The target was a winged helix-turn-helix transcriptional regulator from an unclassified Chloroflexota bacterium.

Target sequence, possibly a single domain: MKQLVLDNVAHRVWLGAEEILLTPREFAVLSYLIRYTGRLVTDTELLSVIWGSDDVIGDAALRTVIKRLRRKLGDDPKHPRYITTVWGHGYRFERQIE

Starting nanobody, numbered sequentially along the chain: EVQLVESGGGLVQPGGSLRLSCTTSTSLSDIPRAGWYRQAPGKQRELVASIHFADLTKYADSMKGRFTISRDNARNTVFLEMNNLTTEDTAVYYCNALLLDSGGTLRHYWGQGTQVTVSS

Predicted starting complex, target first:
């Protein structure tokens, strides 16, 4: 299983030897989810922290970012290795076990 | 708990500039989003600008083009550069940090505020 590595100073991400190129918004979302691995992070929390919004009208933007992150990580939302959707609530980054 | 200390407020003439600083008691790289709010007499506190640790910025629509938020992680400091000030900008400016408390609840933390007065 390839190891996911983040550099929060350089804002760079690798999956094994391959660097994964993320937009600033994608990096911010991924970094925040990983920081709180195993914890449910609600849509409202992500929108507040990453978008600076006090409401949820940005739900479509968040879903788009998650979709792009999953594609770039090779993650399957039906059988997630990294990002689990908790329907109606938010997202969780899964613990990586080797 | 994070502590926030503002400085740089004062009296300035219309058209003038000020730079506000906010020093955080914990590492700024551990604060997901920090920023500035303001409250004028008789009005509600409103967002001026905020910045994510990945440098994603948010500005209130009325502040765009005149105000610039930035951060210096080495100094644990968030800055607000305010240009072309008008009397409408007179308010108490509050530093804000948005992060989880020890119980895992997302909370806003506030400084004591710094007065900005724009008057001829």
């Amino acid at each position: 299983m390839k190891q996911l590595v983040l550099d929060n100073v350089a804002h760079r991400v690798w999956l094994g030897a391959e660097e994964i190129l993320l937009t600033p918004r994608e990096f911010a979302v991924l970094s925040y989810l990983i920081r709180y691995t195993g914890r449910l992070v609600t849509d409202t929390e992500l929108l507040s922290v990453i978008w600076g919004s006090d409401d949820v009208i940005g739900d479509a933007a968040l879903r788009t970012v998650i979709k792009r992150l999953r594609r770039k990580l090779g993650d399957d939302p039906k059988h997630p290795r990294y990002i689990t959707t908790v329907w109606g609530h938010g997202y969780r980054f899964e613990r990586q076990i080797e | 708990e994070v502590q926030l200390v503002e400085s740089g407020g004062g009296l300035v003439q219309p058209g003038g500039s000020l730079r506000l600083s906010c020093t955080t008691s914990t590492s700024l790289s551990d604060i997901p989003r920090a920023g500035w709010y303001r409250q004028a007499p008789g009005k509600q506190r409103e967002l001026v600008a905020s910045i994510h640790f990945a440098d994603l910025t948010k500005y209130a629509d009325s502040m765009k083009g005149r105000f610039t938020i930035s951060r210096d992680n080495a100094r644990n400091t968030v800055f607000l550069e305010m240009n072309n000030l008008t009397t409408e900008d007179t308010a108490v400016y509050y530093c804000n940090a948005l992060l989880l408390d020890s119980g895992g609840t997302l909370r806003h933390y506030w400084g004591q505020g710094t007065q900005v007065t724009v008057s001829s």

All structures and effects on binding were computed, not measured.

The first step, R33->Y + F53->K + L56->T, left the predicted hold far looser than that of the starting nanobody, the initial reference. Binder R33 in CDR1 had hydrogen-bonded to the backbone of target V49 and I50. In CDR2, L56 had rested against target P24 and R25, while F53 made only glancing contacts. The variant could not be placed reliably, so no single mutation could be blamed.

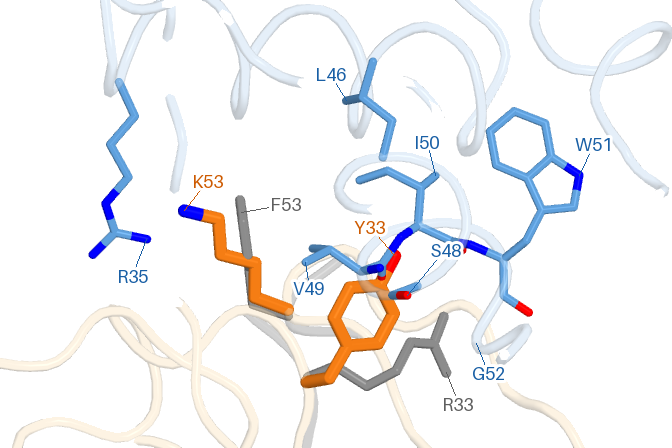
R33->Y and F53->K, laid onto the earlier pose near target V49, I50 and G52, with old side chains gray, new ones orange and target residues blue. The close-ups each come from a single predicted structure, whose polar contacts are dashed; the text counts only contacts that most of the models share.

The G104->F variant showed essentially unchanged predicted binding. In CDR3, the new ring lay against target loop residues Y36 and R39, where glycine had only grazed R39. Binder L100 lost its own contact with R39, so one contact may simply have replaced another.

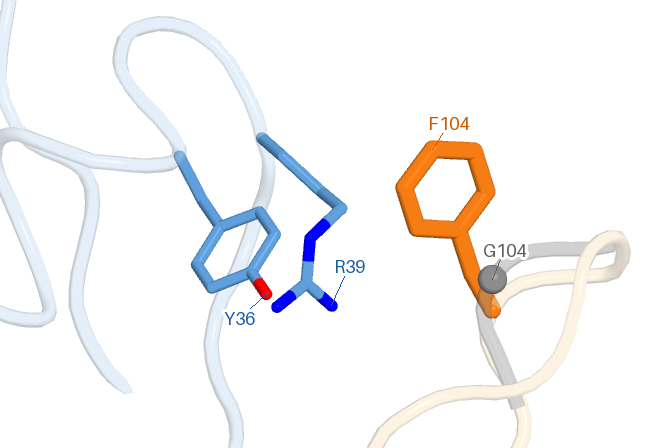
G104->F with target Y36 and R39.

Grafting S29->L + P32->L + A54->G onto the reference left its modelled grip about the same. Leucine at binder position 32 kept proline's nonpolar contacts with target Y32 and V49, while positions 29 and 54 stayed marginal. Binder D30 lost its salt bridge and hydrogen bond to target R35, suggesting that these were dispensable.

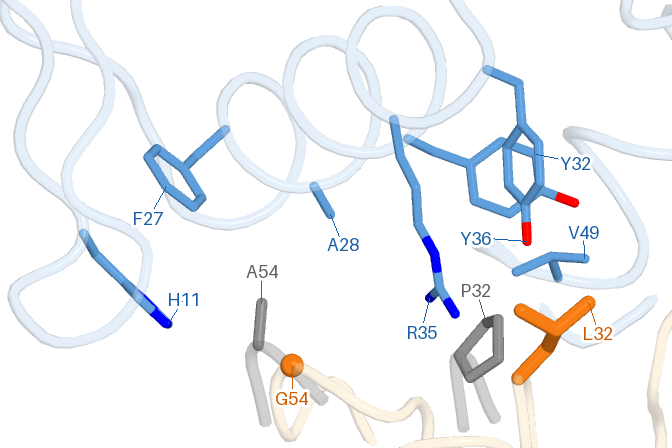
P32->L and A54->G with target H11, A28, Y32 and V49.

P32->D was predicted to be strongly unfavorable, and no dependable pose emerged. This CDR1 proline had sat against target Y32 and V49. Since leucine had been tolerated there, the likely problem was forcing a charge, which prefers water, onto a hydrophobic patch.

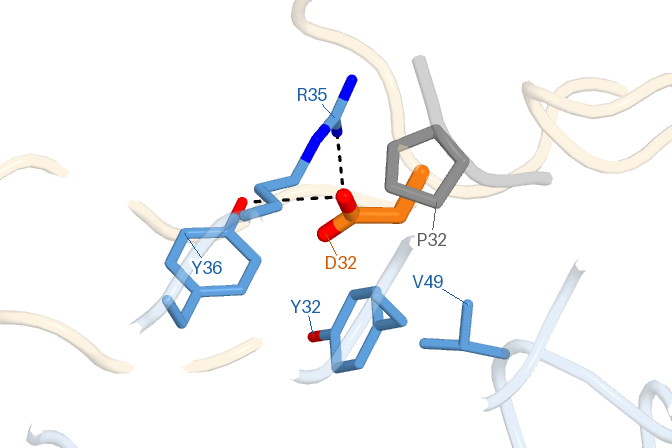
P32->D with target Y32 and V49.

With R33->V, the predicted hold was firmer, and this variant became the reference. Valine kept contact with target V49 but gave up arginine's backbone hydrogen bonds. Binder F53 settled against target Y32 and R35, and binder A54 gained a backbone hydrogen bond to target H11, although a few contacts elsewhere lapsed. The smaller side chain may have let CDR2 sit closer.

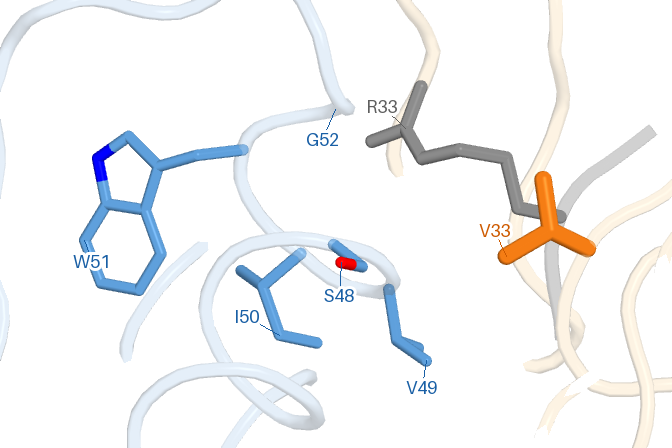
R33->V with target V49, I50 and G52.

The F53->L + K58->R + G104->A variant showed reduced predicted binding. Binder L53 met target A28, Y32 and I50 in place of phenylalanine's S31, Y32 and R35. The new R58 hydrogen-bonded to the backbone of target G52, and A104 only brushed target R39. Binder H52 traded its packing for a hydrogen bond to the target backbone. Poorer CDR2 packing was a plausible cause, but no mutation was isolated.

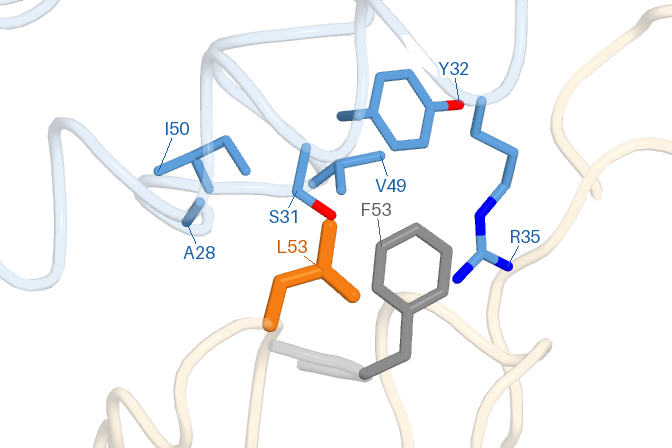
F53->L with target A28, Y32 and I50.

Introducing H52->N improved the modelled grip and gave a new reference. This CDR2 histidine had leaned on target A28, V49 and I50, whereas asparagine hydrogen-bonded to the backbone of V49. Binder F53 now reached target A28, and binder P32 regained V49. The compact amide probably satisfied a backbone group while leaving the hydrophobic surface to its neighbors.

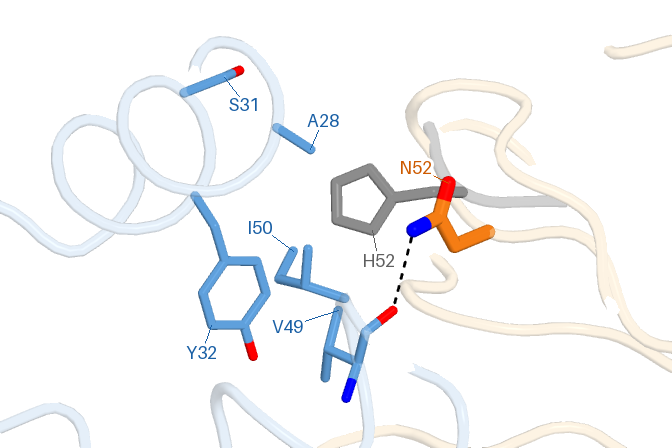
H52->N with target A28, V49 and I50.

N52->Y + K58->M + L100->F was strongly unfavorable in the prediction, which found no trustworthy binding arrangement. The mutations replaced the binder side chains that had bonded to the backbone of target V49 and G52, and enlarged the one against target Y36. Crowding or lost hydrogen bonds could each have contributed.

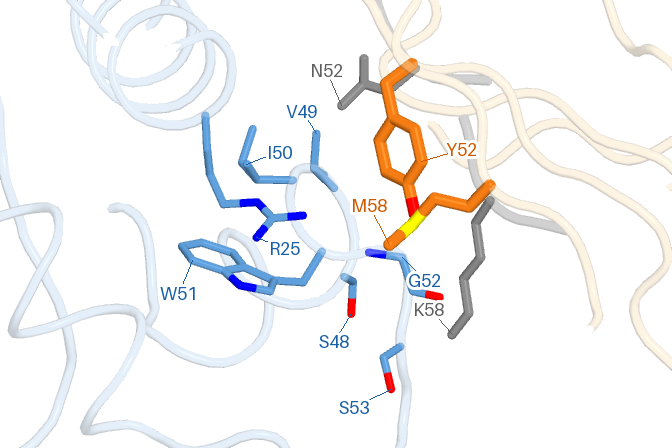
N52->Y and K58->M, laid onto the earlier pose near target V49 and G52.

Judged against the reference, D30->T + F53->W + K58->R gave a looser computed hold. Binder T30 kept the backbone hydrogen bond to target R35 but could not form the salt bridge. Tryptophan covered the same hydrophobic patch as phenylalanine and added a hydrogen bond to target S31, while R58 preserved lysine's contacts with target G52. This step alone could not separate their effects.

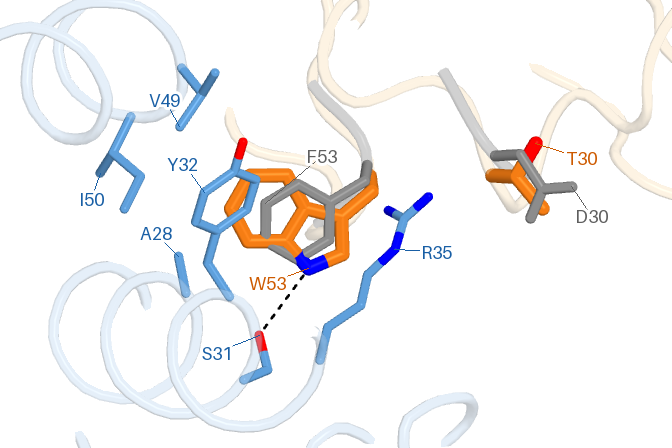
D30->T and F53->W with target S31, Y32 and R35.

The G104->N variant showed about the same predicted binding. Glycine had made no steady contact, and asparagine only skimmed target R39, apparently too little to matter.

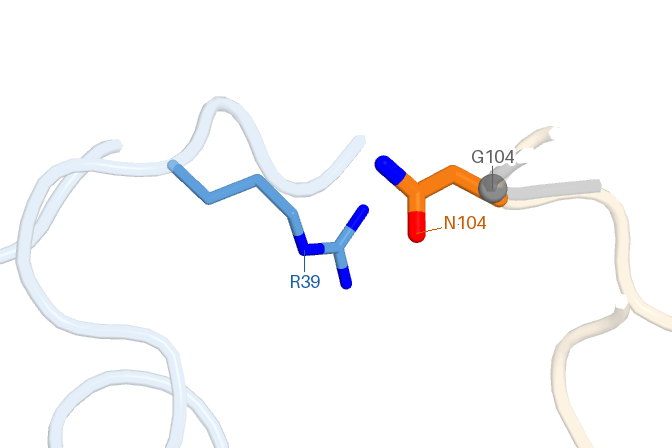
G104->N with target R39.

Swapping in D30->N also left the modelled grip about unchanged. Asparagine still hydrogen-bonded to target R35, but the salt bridge disappeared, as did the backbone bond from binder S29 to R35. The charge pair evidently added little, perhaps because water competed for both partners.

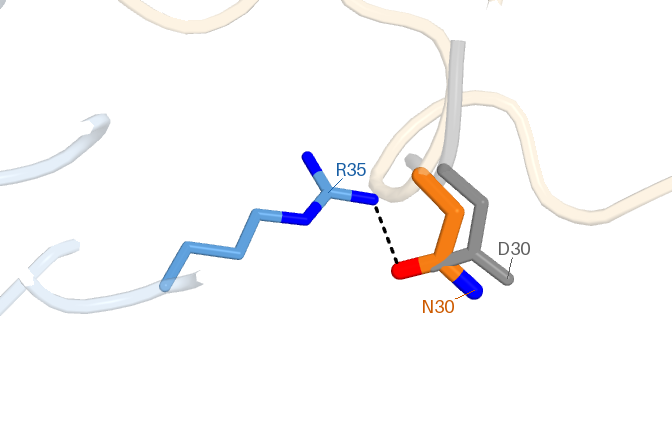
D30->N with target R35.

T105->R was predicted to be neutral. Neither side chain at this CDR3 position engaged the target steadily, and the loss of binder K58's packing against target G52 carried no apparent cost.

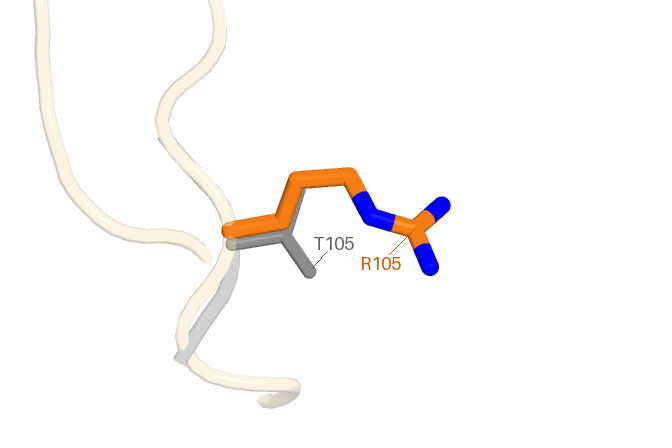
T105->R, with no target residue near enough to draw.

With F53->W alone, the predicted hold was looser. Like phenylalanine, tryptophan lay against target A28, Y32, V49 and I50, and it again bonded to target S31, while binder K58 lost its packing against target G52. The larger ring probably fitted less well despite its extra hydrogen bond, which could also account for the earlier loss with D30->T + F53->W + K58->R.

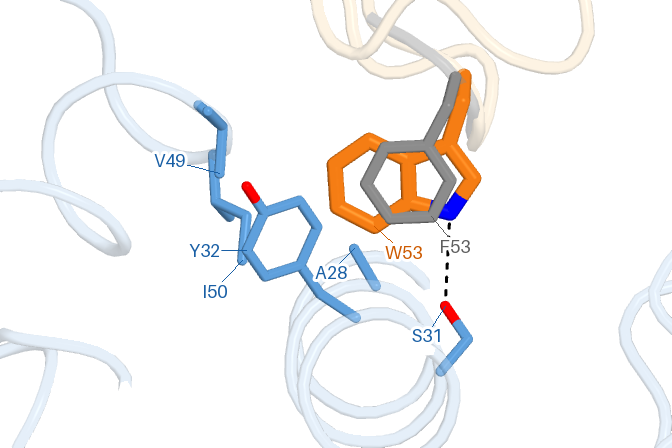
F53->W with target A28, S31, Y32, V49 and I50.

The L100->Y variant showed sharply reduced predicted binding. In CDR3, leucine had touched target Y36. Tyrosine also reached target R39 and E45, hydrogen-bonding to the latter, while binder S29 lost its bond to target R35. These contacts did not explain so large a drop, although the earlier variant carrying L100->F had also fared badly, hinting that aromatic rings were unwelcome here.

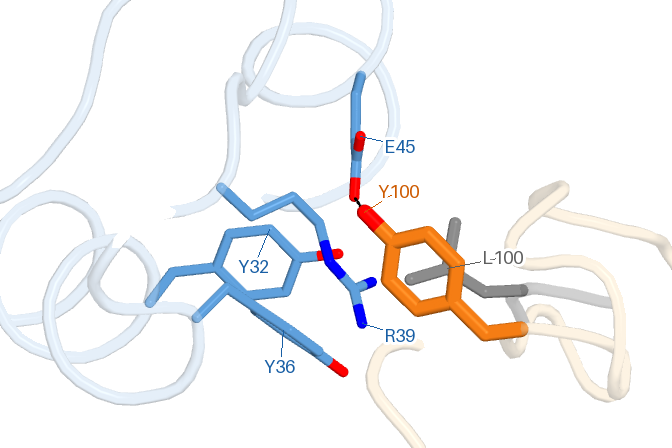
L100->Y with target Y36, R39 and E45.

Grafting V33->R + G104->N + T105->R onto the reference improved its modelled grip, and all three mutations were carried forward. The restored binder R33 bonded to the backbone of target V49 and lay along V49 and G52, while binder K58 let go of G52. Binder N104 now rested on target R39, L98 gained target S48, and R105 remained free. Both CDR3 mutations had been neutral alone, which pointed to R33 or a joint effect. Arginine may have suited position 33 better once asparagine had replaced the bulkier H52.

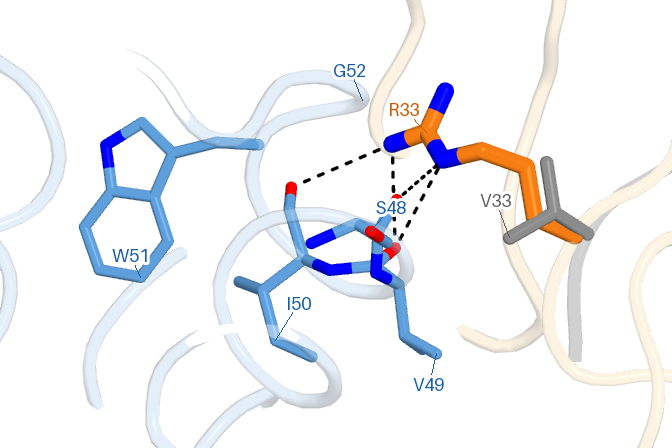
V33->R with target V49, I50 and G52.

L100->P + S102->R + N104->D was roughly neutral for predicted binding. Binder D104 added a salt bridge and a backbone hydrogen bond to target R39, but P100 retained only a faint touch on target Y36 and nearby residues, and R102 found no steady partner. Gains and losses may have cancelled, or neither may have mattered much.

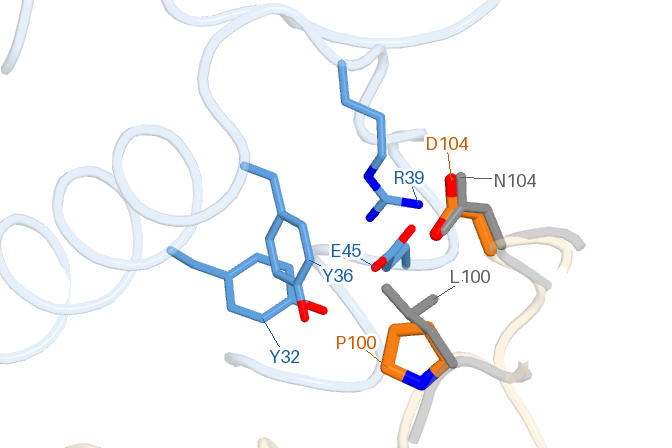
L100->P and N104->D with target Y36, R39 and E45.

With L106->R, the computed hold was looser. This CDR3 leucine had covered target E45 and V49. Arginine shifted to target T44, E45 and S48, hydrogen-bonding to S48 but forming no salt bridge with E45. Losing nonpolar cover on V49 probably outweighed the new contacts, including those gained by binder K58 and L100.

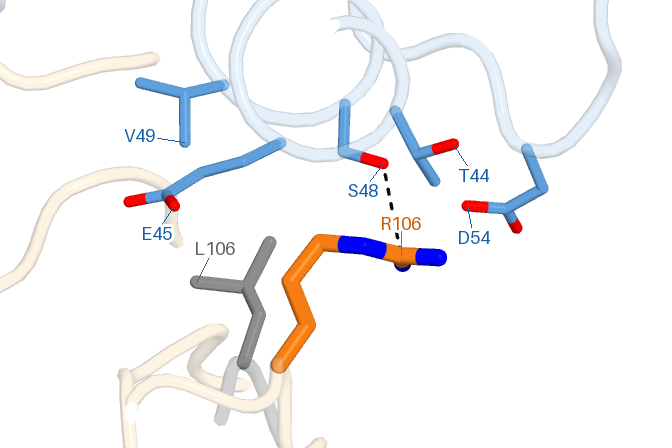
L106->R with target T44, E45, S48 and V49.

The S29->T variant showed essentially unchanged predicted binding. A light touch from CDR1 on target R35 became a backbone hydrogen bond, consistent with earlier signs that bonds to R35 counted for little.

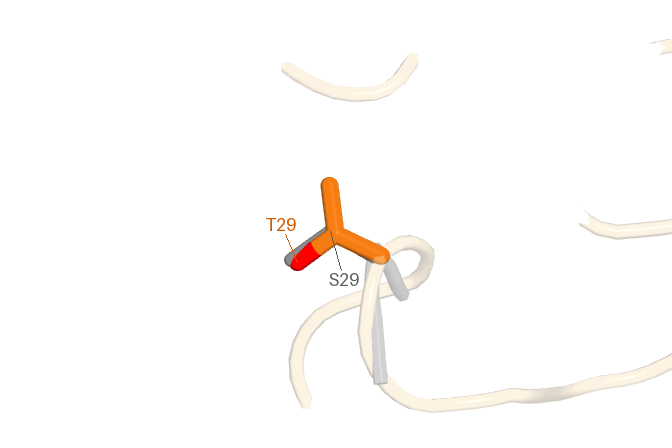
S29->T, shown without target residues.

Introducing F53->V loosened the modelled grip. Valine abandoned target A28, Y32, V49 and I50 and merely grazed target H11, while binder N52 moved its backbone partner from target V49 to I50. Valine was probably too short to fill the space that phenylalanine had occupied.

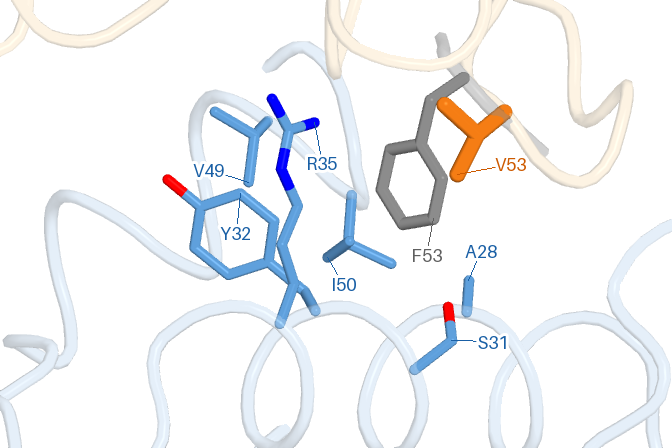
F53->V with target A28, Y32, V49 and I50.

The best design was the one reached with V33->R + G104->N + T105->R. It differed from the start by H52->N + G104->N + T105->R, had a confidently modelled interface and was predicted to bind far better.

Final sequence: EVQLVESGGGLVQPGGSLRLSCTTSTSLSDIPRAGWYRQAPGKQRELVASINFADLTKYADSMKGRFTISRDNARNTVFLEMNNLTTEDTAVYYCNALLLDSGNRLRHYWGQGTQVTVSS

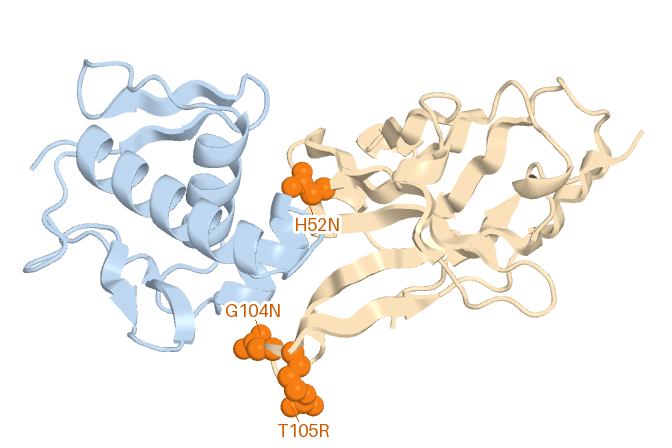
The final complex, with the target pale blue, the binder pale orange and side chains that differ from the start as orange spheres.

Overall, the predictions favored a binder that covered the target's hydrophobic helical patch of A28, Y32, V49 and I50 with side chains of the right size. That meant phenylalanine at binder position 53, proline or another nonpolar residue at 32, and leucine at 106. They also favored hydrogen bonds to the backbone of target V49, from a compact asparagine at binder position 52 and, in that setting, probably arginine at 33. Around this core, binder L56, L98, L100 and N104 met target P24 and R25, S48, Y36 and R39, respectively.

The predictions argued against aspartate at binder position 32, arginine at 106, tryptophan or valine at 53, and tyrosine, perhaps any aromatic ring, at 100. Extra polar bonds to target R35 or R39 brought no clear benefit, and additional contacts alone did not signal a better fit.